# Fitting an antibody to the surface of RecX

The surface our binder covers is mostly helical, with a little loop, and mixes charged, polar and nonpolar side chains. It belongs to the recombination regulator RecX from Betaproteobacteria.

Target sequence: MSALRDKLLNLLARREYSRAELWQRLVRETTGEVEQQQLAALLDDYQARGWLSDRRFAQAWVNSHLRRHGSLRLRQDLAQRGVSREDIAEALAELPDELSRAREVWQRKFGQLPQDQKEYAKQMRFLASRGFAFDIAQQVLKPPRE

Starting antibody Fv: VH: DVQLQESGPSLVKPSQTLSLTCSVTGDSITSGFWSWIRKFPGNRLEYMGYVLDIDGGEYNPSLKSRISITRDTSKNQYYLDLNSVTTEDTATYYCANSSYFYWGQGTLVTVSA VL: DIVLTQSPATLSVTPGNSVSLSCRASQSVDDELHWYQQKSHESPRLLIKFASTLESGIPSRFSGSGSGTDFTLSINSVETEDFGMYFCQQDDDWPLTFGGGTKLEIK

Predicted structure:
Amino acid sequence: MSALRDKLLNLLARREYSRAELWQRLVRETTGEVEQQQLAALLDDYQARGWLSDRRFAQAWVNSHLRRHGSLRLRQDLAQRGVSREDIAEALAELPDELSRAREVWQRKFGQLPQDQKEYAKQMRFLASRGFAFDIAQQVLKPPRE
Amino acid sequence: DVQLQESGPSLVKPSQTLSLTCSVTGDSITSGFWSWIRKFPGNRLEYMGYVLDIDGGEYNPSLKSRISITRDTSKNQYYLDLNSVTTEDTATYYCANSSYFYWGQGTLVTVSA
Amino acid sequence: DIVLTQSPATLSVTPGNSVSLSCRASQSVDDELHWYQQKSHESPRLLIKFASTLESGIPSRFSGSGSGTDFTLSINSVETEDFGMYFCQQDDDWPLTFGGGTKLEIK
Repeated sequence: MSALRDKLLNLLARREYSRAELWQRLVRETTGEVEQQQLAALLDDYQARGWLSDRRFAQAWVNSHLRRHGSLRLRQDLAQRGVSREDIAEALAELPDELSRAREVWQRKFGQLPQDQKEYAKQMRFLASRGFAFDIAQQVLKPPRE
Repeated sequence: DVQLQESGPSLVKPSQTLSLTCSVTGDSITSGFWSWIRKFPGNRLEYMGYVLDIDGGEYNPSLKSRISITRDTSKNQYYLDLNSVTTEDTATYYCANSSYFYWGQGTLVTVSA
Repeated sequence: DIVLTQSPATLSVTPGNSVSLSCRASQSVDDELHWYQQKSHESPRLLIKFASTLESGIPSRFSGSGSGTDFTLSINSVETEDFGMYFCQQDDDWPLTFGGGTKLEIK
């Protein structure tokens, strides 16, 4: 347990983690069910003290990825790391305009609007895979006339 | 939680049309890239084609006269039709969403007399 | 068509050791290169997208590098569940294509 506690403190000193991330990383070093229960209690204690926070983890994640990924990707990433729907929604509520972020990502990668169906599909695949919604990607690639 | 599930025959005779259905839950097929991919014996993977919104999409040139990918948004399903099959079309067929990298579990289709 | 050449075709490794798998494209695909793992009787599982972005839920012992024509998947300290087939896939030009695969097996 003291080795697990030291490792936990070292990880948290470097960056924010979700509870689920720490569980996944540390549970492999436990032996048996008793030690796993002790790890769970340790994580609960750190949450109660505010040293471990899914809310802070979600904000840090969004801040470090918002220039490369759309909201759908950010939501998926946070959910897979065990962040609650409420904390995800809160973290995403502060995002800058989604269309503006999509245009910035598009500008860095392509910079030229698609000239045929083949290029349109390629650029759509890229924006969608970065987590931008279809309607947002569509506005980037086929901007409406005035 | 998105899931894709292939369904259709496991055995088809040469010269017939292979028809498969992909049932999608957890997301709408009205937008995005909805694809068919197959894996031959010997572990070779082939991207067969996709549909995008409206009737937009692309088919692999190796299949383009034989393949059709269509969808029914009211059932949230999309389909593969591969005409005039031969034993060389024996493969495991996967439906997939290529934008978000979701895959179905795959269905083995054997083409045999 | 863009041809992806994977090497080696088979790689035998003792669990705990590290390995690198190669994927070489016949023309530049920029960073539009993805890595999949496939175990027997399972669907392909995405590991790395866009050459180096680790997919959610994939262990950090997996990493990807490269751009243009030369790409590498690295597995640090291979575990027994890592054995199976590995495929690269390019998403730069139509038709989208896969490499021939590398089989990772226990030594």

H: and L: mark the binder's heavy and light chains, and unprefixed residues belong to RecX. Numbering is sequential along each chain. Every structure here is computed, and every effect comes from comparing predicted interfaces, with nothing measured. Each design is built on, and compared with, the best so far, called the reference.

## Design 1

Would the L:Ser56 to Asn variant, edited in CDR-L2, be expected to bind RecX better or worse than the reference?

Result: Neither; it is predicted to be about the same. Both side chains are small and polar, and neither antibody can be placed reliably on RecX. The start remains the reference.

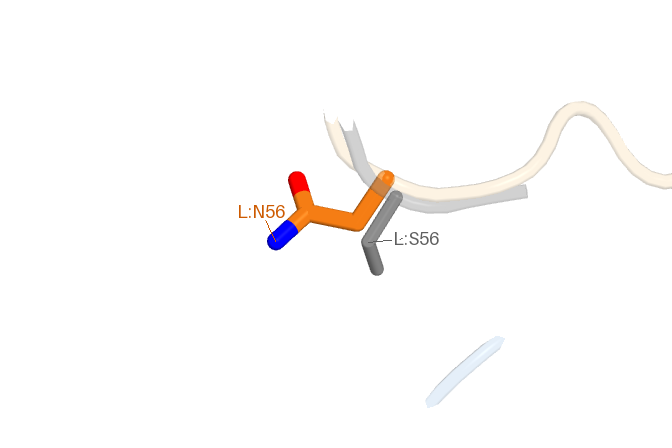
L:Ser56 to Asn, old side chain gray and new orange, with no target residue (blue in close-ups) near enough to draw. These views use one predicted model apiece and draw its polar contacts as dashes; the description keeps to bonds found in a majority of the models.

## Design 2

Could L:Glu32 to Thr, in CDR-L1, boost binding?

Result: No, predicted binding stays level. The loop sheds a negative charge, but the binding position is still uncertain, so there are no contacts to compare. The edit is dropped.

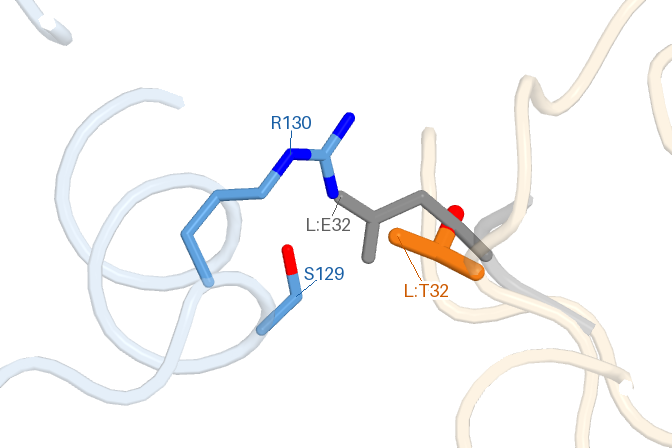
L:Glu32 to Thr, with target Ser129 and Arg130.

## Design 3

Does H:Glu58 to Arg, in CDR-H2, make a better binder?

Result: No, a worse one in the prediction, and it is discarded. No trustworthy contacts explain this, though replacing an acid with a base may be unwelcome near such an arginine-rich target.

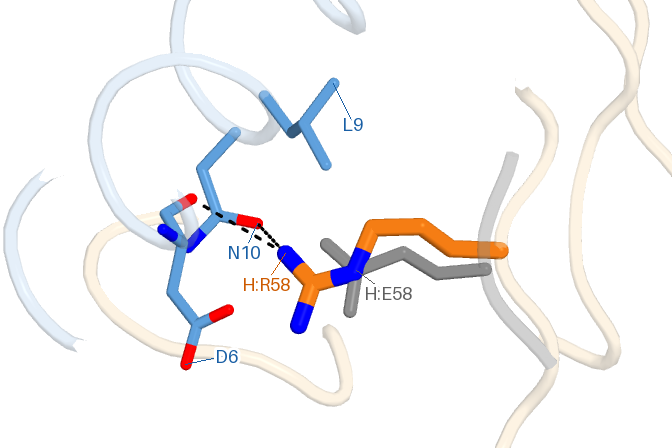
H:Glu58 to Arg, with target Asp6, Leu9 and Asn10.

## Design 4

Would H:Glu58 to Tyr, with L:Asp30 to Leu and L:Glu32 to Tyr in CDR-L1, help or hurt?

Result: Hurt, as modelled, so the reference stands. The placement remains unresolved. Each edit removes an acid, which could weaken attraction to RecX, but none can be blamed individually.

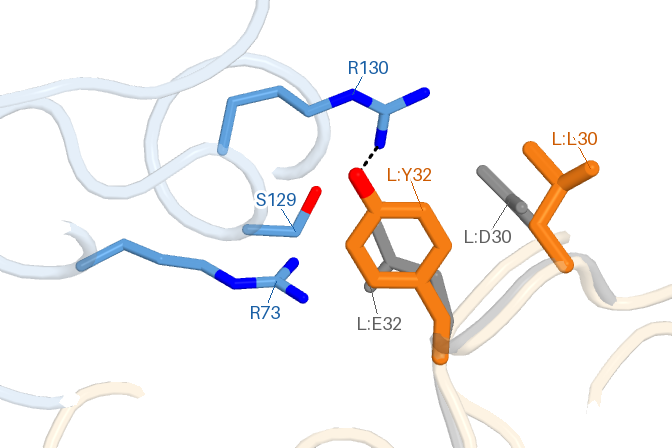
L:Glu32 to Tyr and L:Asp30 to Leu, with target Arg73, Ser129 and Arg130.

## Design 5

Good or bad for binding: L:Asp31 to Gln, in CDR-L1?

Result: Good, by prediction, and this becomes the reference. The antibody now takes a definite position on RecX. Yet the neutral glutamine makes no lasting contact with the target, so its contacts leave the gain unexplained.

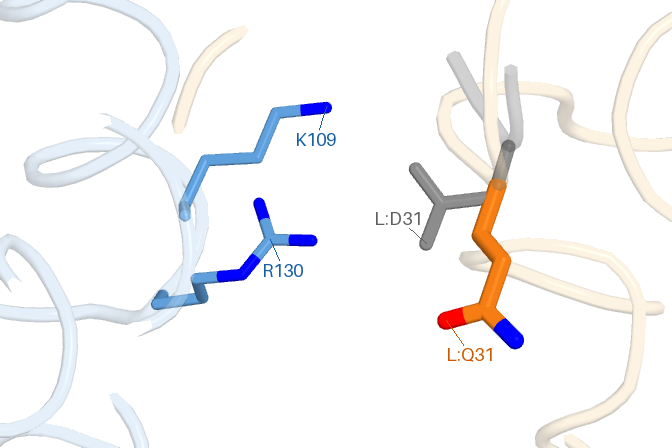
L:Asp31 to Gln, with target Lys109 and Arg130.

## Design 6

Would the H:Phe33 to Glu variant, edited in CDR-H1, bind the target better or worse than the reference in the model?

Result: Predicted to be far worse than the reference. The phenylalanine rests against Met124 and Arg125; with glutamate, the complex loses its defined arrangement. This spot probably needs nonpolar contact more than a charge partner for the arginine. Phenylalanine stays.

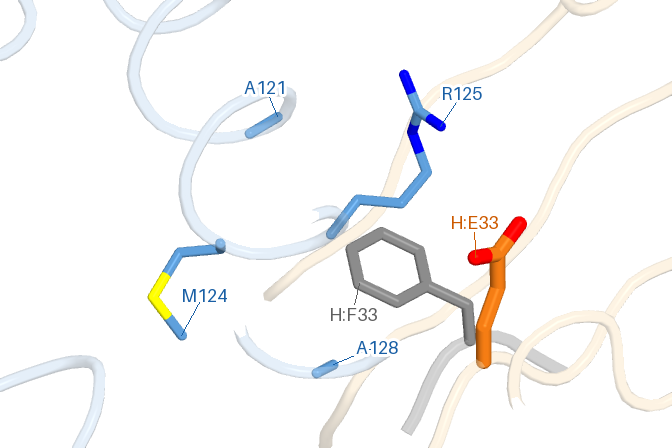
H:Phe33 to Glu, with target Ala121, Met124, Arg125 and Ala128.

## Design 7

Could H:Tyr50 to Lys and H:Asp53 to Arg, in CDR-H2, plus L:Ser56 to Arg, boost binding?

Result: No, they are expected to reduce it sharply. In the reference, H:Tyr50 grazes Ala121 and Arg125, L:Ser56 brushes Gln80 and Arg81, and H:Asp53 has no consistent partner. The variant cannot be placed reliably and is dropped. Repulsion between its added positive charges and the basic surface is a plausible cause.

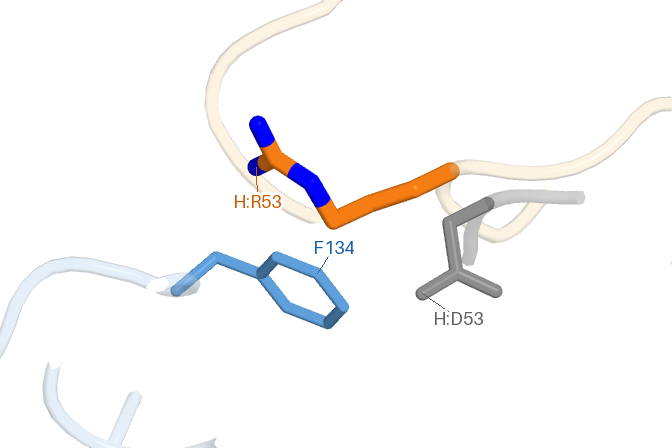
H:Asp53 to Arg, overlaid on the earlier complex, with target Phe134.

## Design 8

Do H:Ile54 to Lys (CDR-H2), L:Gln31 to Asp and L:Leu33 to Phe (CDR-L1), and L:Trp94 to Phe (CDR-L3) make a better binder?

Result: No, it is computed to be little different. L:Asp31 gains a salt bridge to Arg130, but H:54 and L:33 stay out of regular contact, and either ring at L:94 only skims Lys118 and Arg125. The effects may be small or may cancel. None is kept.

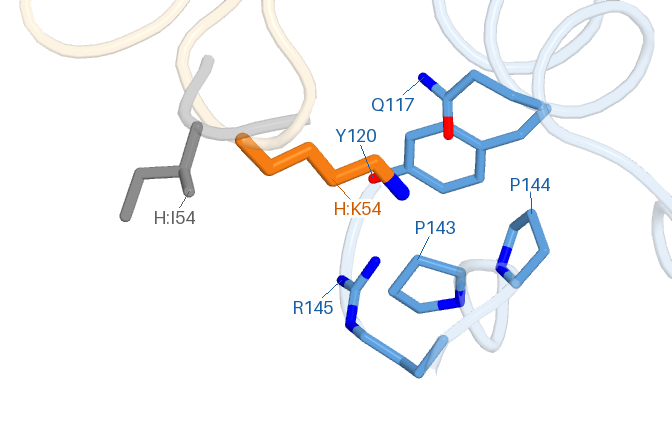
H:Ile54 to Lys, with target Gln117, Tyr120, Pro143, Pro144 and Arg145.

## Design 9

Would L:Asp93 to Trp, in CDR-L3, help or hurt?

Result: Hurt, and by a large predicted margin. The aspartate only brushes Arg125, yet with tryptophan no dependable binding position emerges. Lost attraction to nearby basic residues, or too much bulk, could be responsible. Aspartate stays.

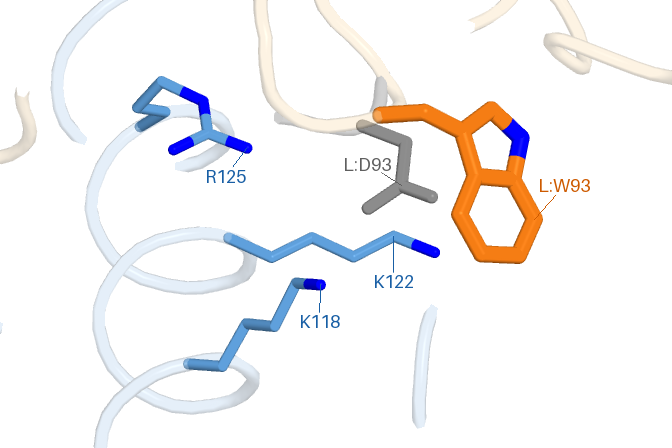
L:Asp93 to Trp, overlaid on the earlier complex, with target Lys118, Lys122 and Arg125.

## Design 10

Good or bad for binding: H:Phe33 to Ile together with L:Ser56 to Ala?

Result: Good, as modelled, and both enter the reference. Isoleucine keeps the Arg125 contact and trades Met124 for Ala128, while alanine settles against Arg81, which serine only grazes. Elsewhere, H:Tyr50 closes on Arg125 and H:Tyr100 on Arg73, though H:Ser31 leaves Phe134. Unlike glutamate, isoleucine keeps H:33 nonpolar, which may matter, but the two edits cannot be credited separately.

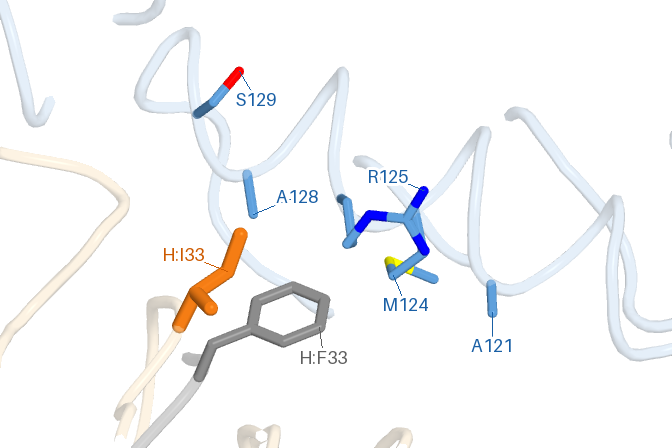
H:Phe33 to Ile, with target Ala121, Met124, Arg125, Ala128 and Ser129.

## Design 11

Would the H:Tyr100 to Trp variant, edited in CDR-H3, be expected to bind RecX better or worse than the reference?

Result: Predicted to be better than the reference, so it is kept. Both rings lie against Leu72, Arg73 and Gln76, and the larger indole probably covers this patch more fully. Shifts elsewhere may also count: L:Asp30 gains a salt bridge to Arg68, while H:Glu58 loses one to Arg125.

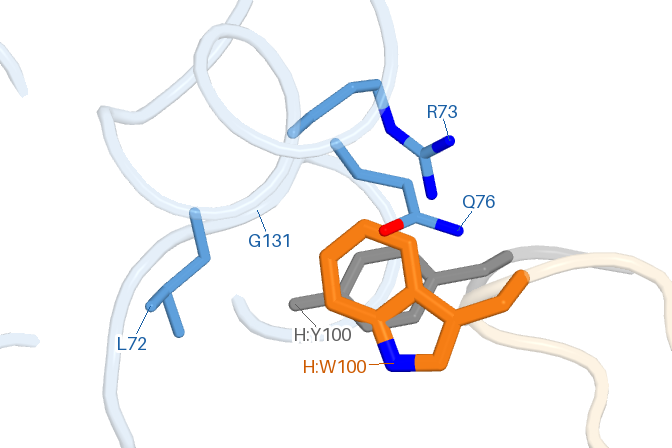
H:Tyr100 to Trp, with target Leu72, Arg73, Gln76 and Gly131.

## Design 12

Could H:Gly56 to Val (CDR-H2), L:Thr53 to Glu and L:Ala56 to Ser (CDR-L2), and L:Asp91 to Ser (CDR-L3) boost binding?

Result: Yes, predicted binding improves, and all four carry forward. Valine meets Tyr120 and Ala121, where glycine offers no side chain. L:53 exchanges contact with Trp61 for a salt bridge to Arg73. These gains seem to outweigh a looser touch on Gln80 and Arg81 at L:56, and the loss of L:Asp91's salt bridge to Arg130 and backbone hydrogen bond to Arg125. Each edit's share is unknown.

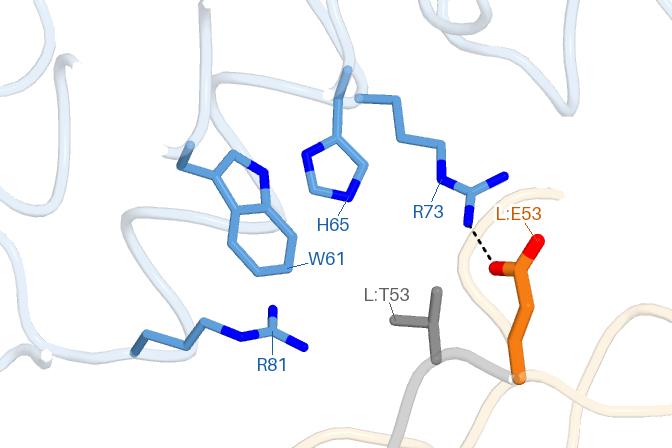
L:Thr53 to Glu, with target Trp61, His65, Arg73 and Arg81.

## Design 13

Does L:Gln31 to Asp, on its own, make a better binder?

Result: No, the prediction is about the same, and glutamine stays. Aspartate forms a salt bridge with Arg130 where glutamine has no stable partner. The cost of stripping water from both charges may offset their attraction.

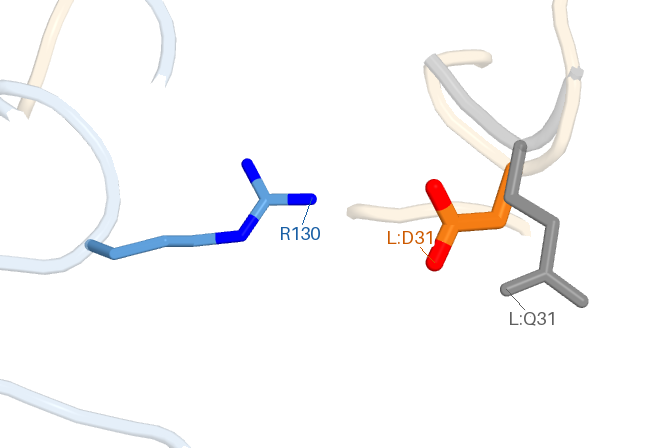
L:Gln31 to Asp, with target Arg130.

## Design 14

Would L:Phe50 to Tyr in CDR-L2, with L:Ser91 to Trp, L:Asp93 to Phe and L:Leu96 to Glu in CDR-L3, help or hurt?

Result: Hurt badly, as computed, and none is kept. L:Tyr50 adds a hydrogen bond to Arg73 but gives up contact with Arg130. L:Trp91 reaches Ser129 and L:Glu96 pairs with Arg125, both replacing faint contacts with Arg125, while L:93 still only grazes that arginine. Meanwhile H:Tyr50 loses its hydrogen bond to Arg125, H:Val56 leaves Tyr120, and L:Lys49 nears the like-charged Arg81. As in design 9, an aromatic replaces L:Asp93, making that edit a suspect, though an unproven one.

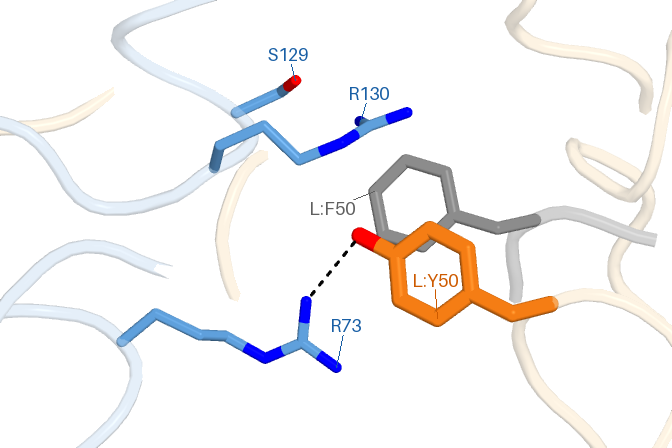
L:Phe50 to Tyr, with target Arg73, Ser129 and Arg130.

## Design 15

Good or bad for binding: H:Ser99 to Gln (CDR-H3), L:Gln31 to Asp (CDR-L1) and L:Ser52 to Asp (CDR-L2)?

Result: Good, by prediction, and all three are kept. Where serine touches Ser129, the longer H:Gln99 lies against Ala128 and hydrogen bonds to its backbone, while its own backbone bonds to Arg73. The two light-chain positions, previously unengaged, form salt bridges: both with Arg68, and L:Asp31 with Arg130 too. Since L:Asp31 alone changes little in design 13, the gain probably needs at least one of the other edits.

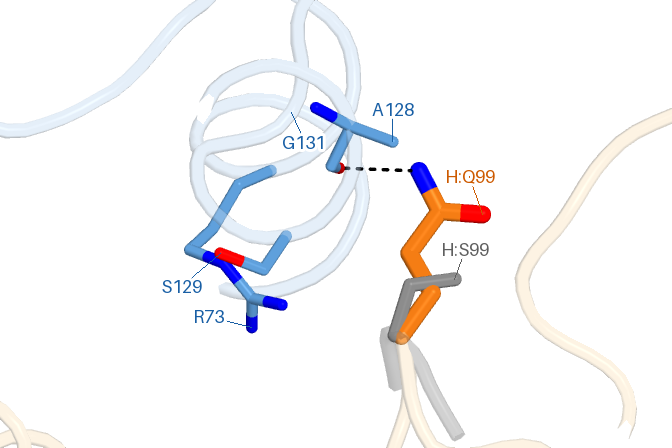
H:Ser99 to Gln, with target Arg73, Ala128, Ser129 and Gly131.

## What RecX asks of a binder

Design 15 is the best overall, with a confidently modelled interface and far better predicted binding than the start.

Its sequence: VH: DVQLQESGPSLVKPSQTLSLTCSVTGDSITSGIWSWIRKFPGNRLEYMGYVLDIDVGEYNPSLKSRISITRDTSKNQYYLDLNSVTTEDTATYYCANSQWFYWGQGTLVTVSA VL: DIVLTQSPATLSVTPGNSVSLSCRASQSVDDELHWYQQKSHESPRLLIKFADELESGIPSRFSGSGSGTDFTLSINSVETEDFGMYFCQQSDDWPLTFGGGTKLEIK

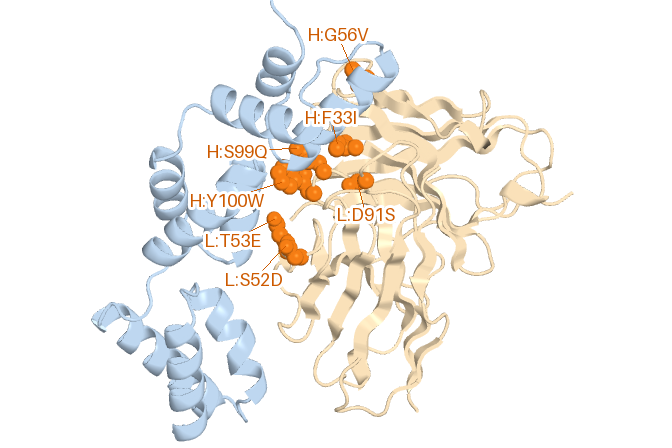
The final complex, RecX pale blue and binder pale orange, with side chains that differ from the start as orange spheres.

On the heavy chain, the predictions favor close packing: tryptophan at H:100 against Leu72, Arg73 and Gln76, and a nonpolar residue at H:33 beside Ala128. Valine at H:56 and a hydrogen-bonding glutamine at H:99 also fit, though each is tested only alongside other edits.

On the light chain, they favor acids facing basic residues. In the final model, L:30 to L:32, L:52 and L:53 collectively engage Arg68, Lys109 and Arg130, and L:Asp93 pairs with Lys122.

They disfavor arginine at H:58, several added positive charges at once, glutamate at H:33 and aromatics at L:93. An extra salt bridge is no guarantee of better predicted binding, so judge each one together with the rest of the interface.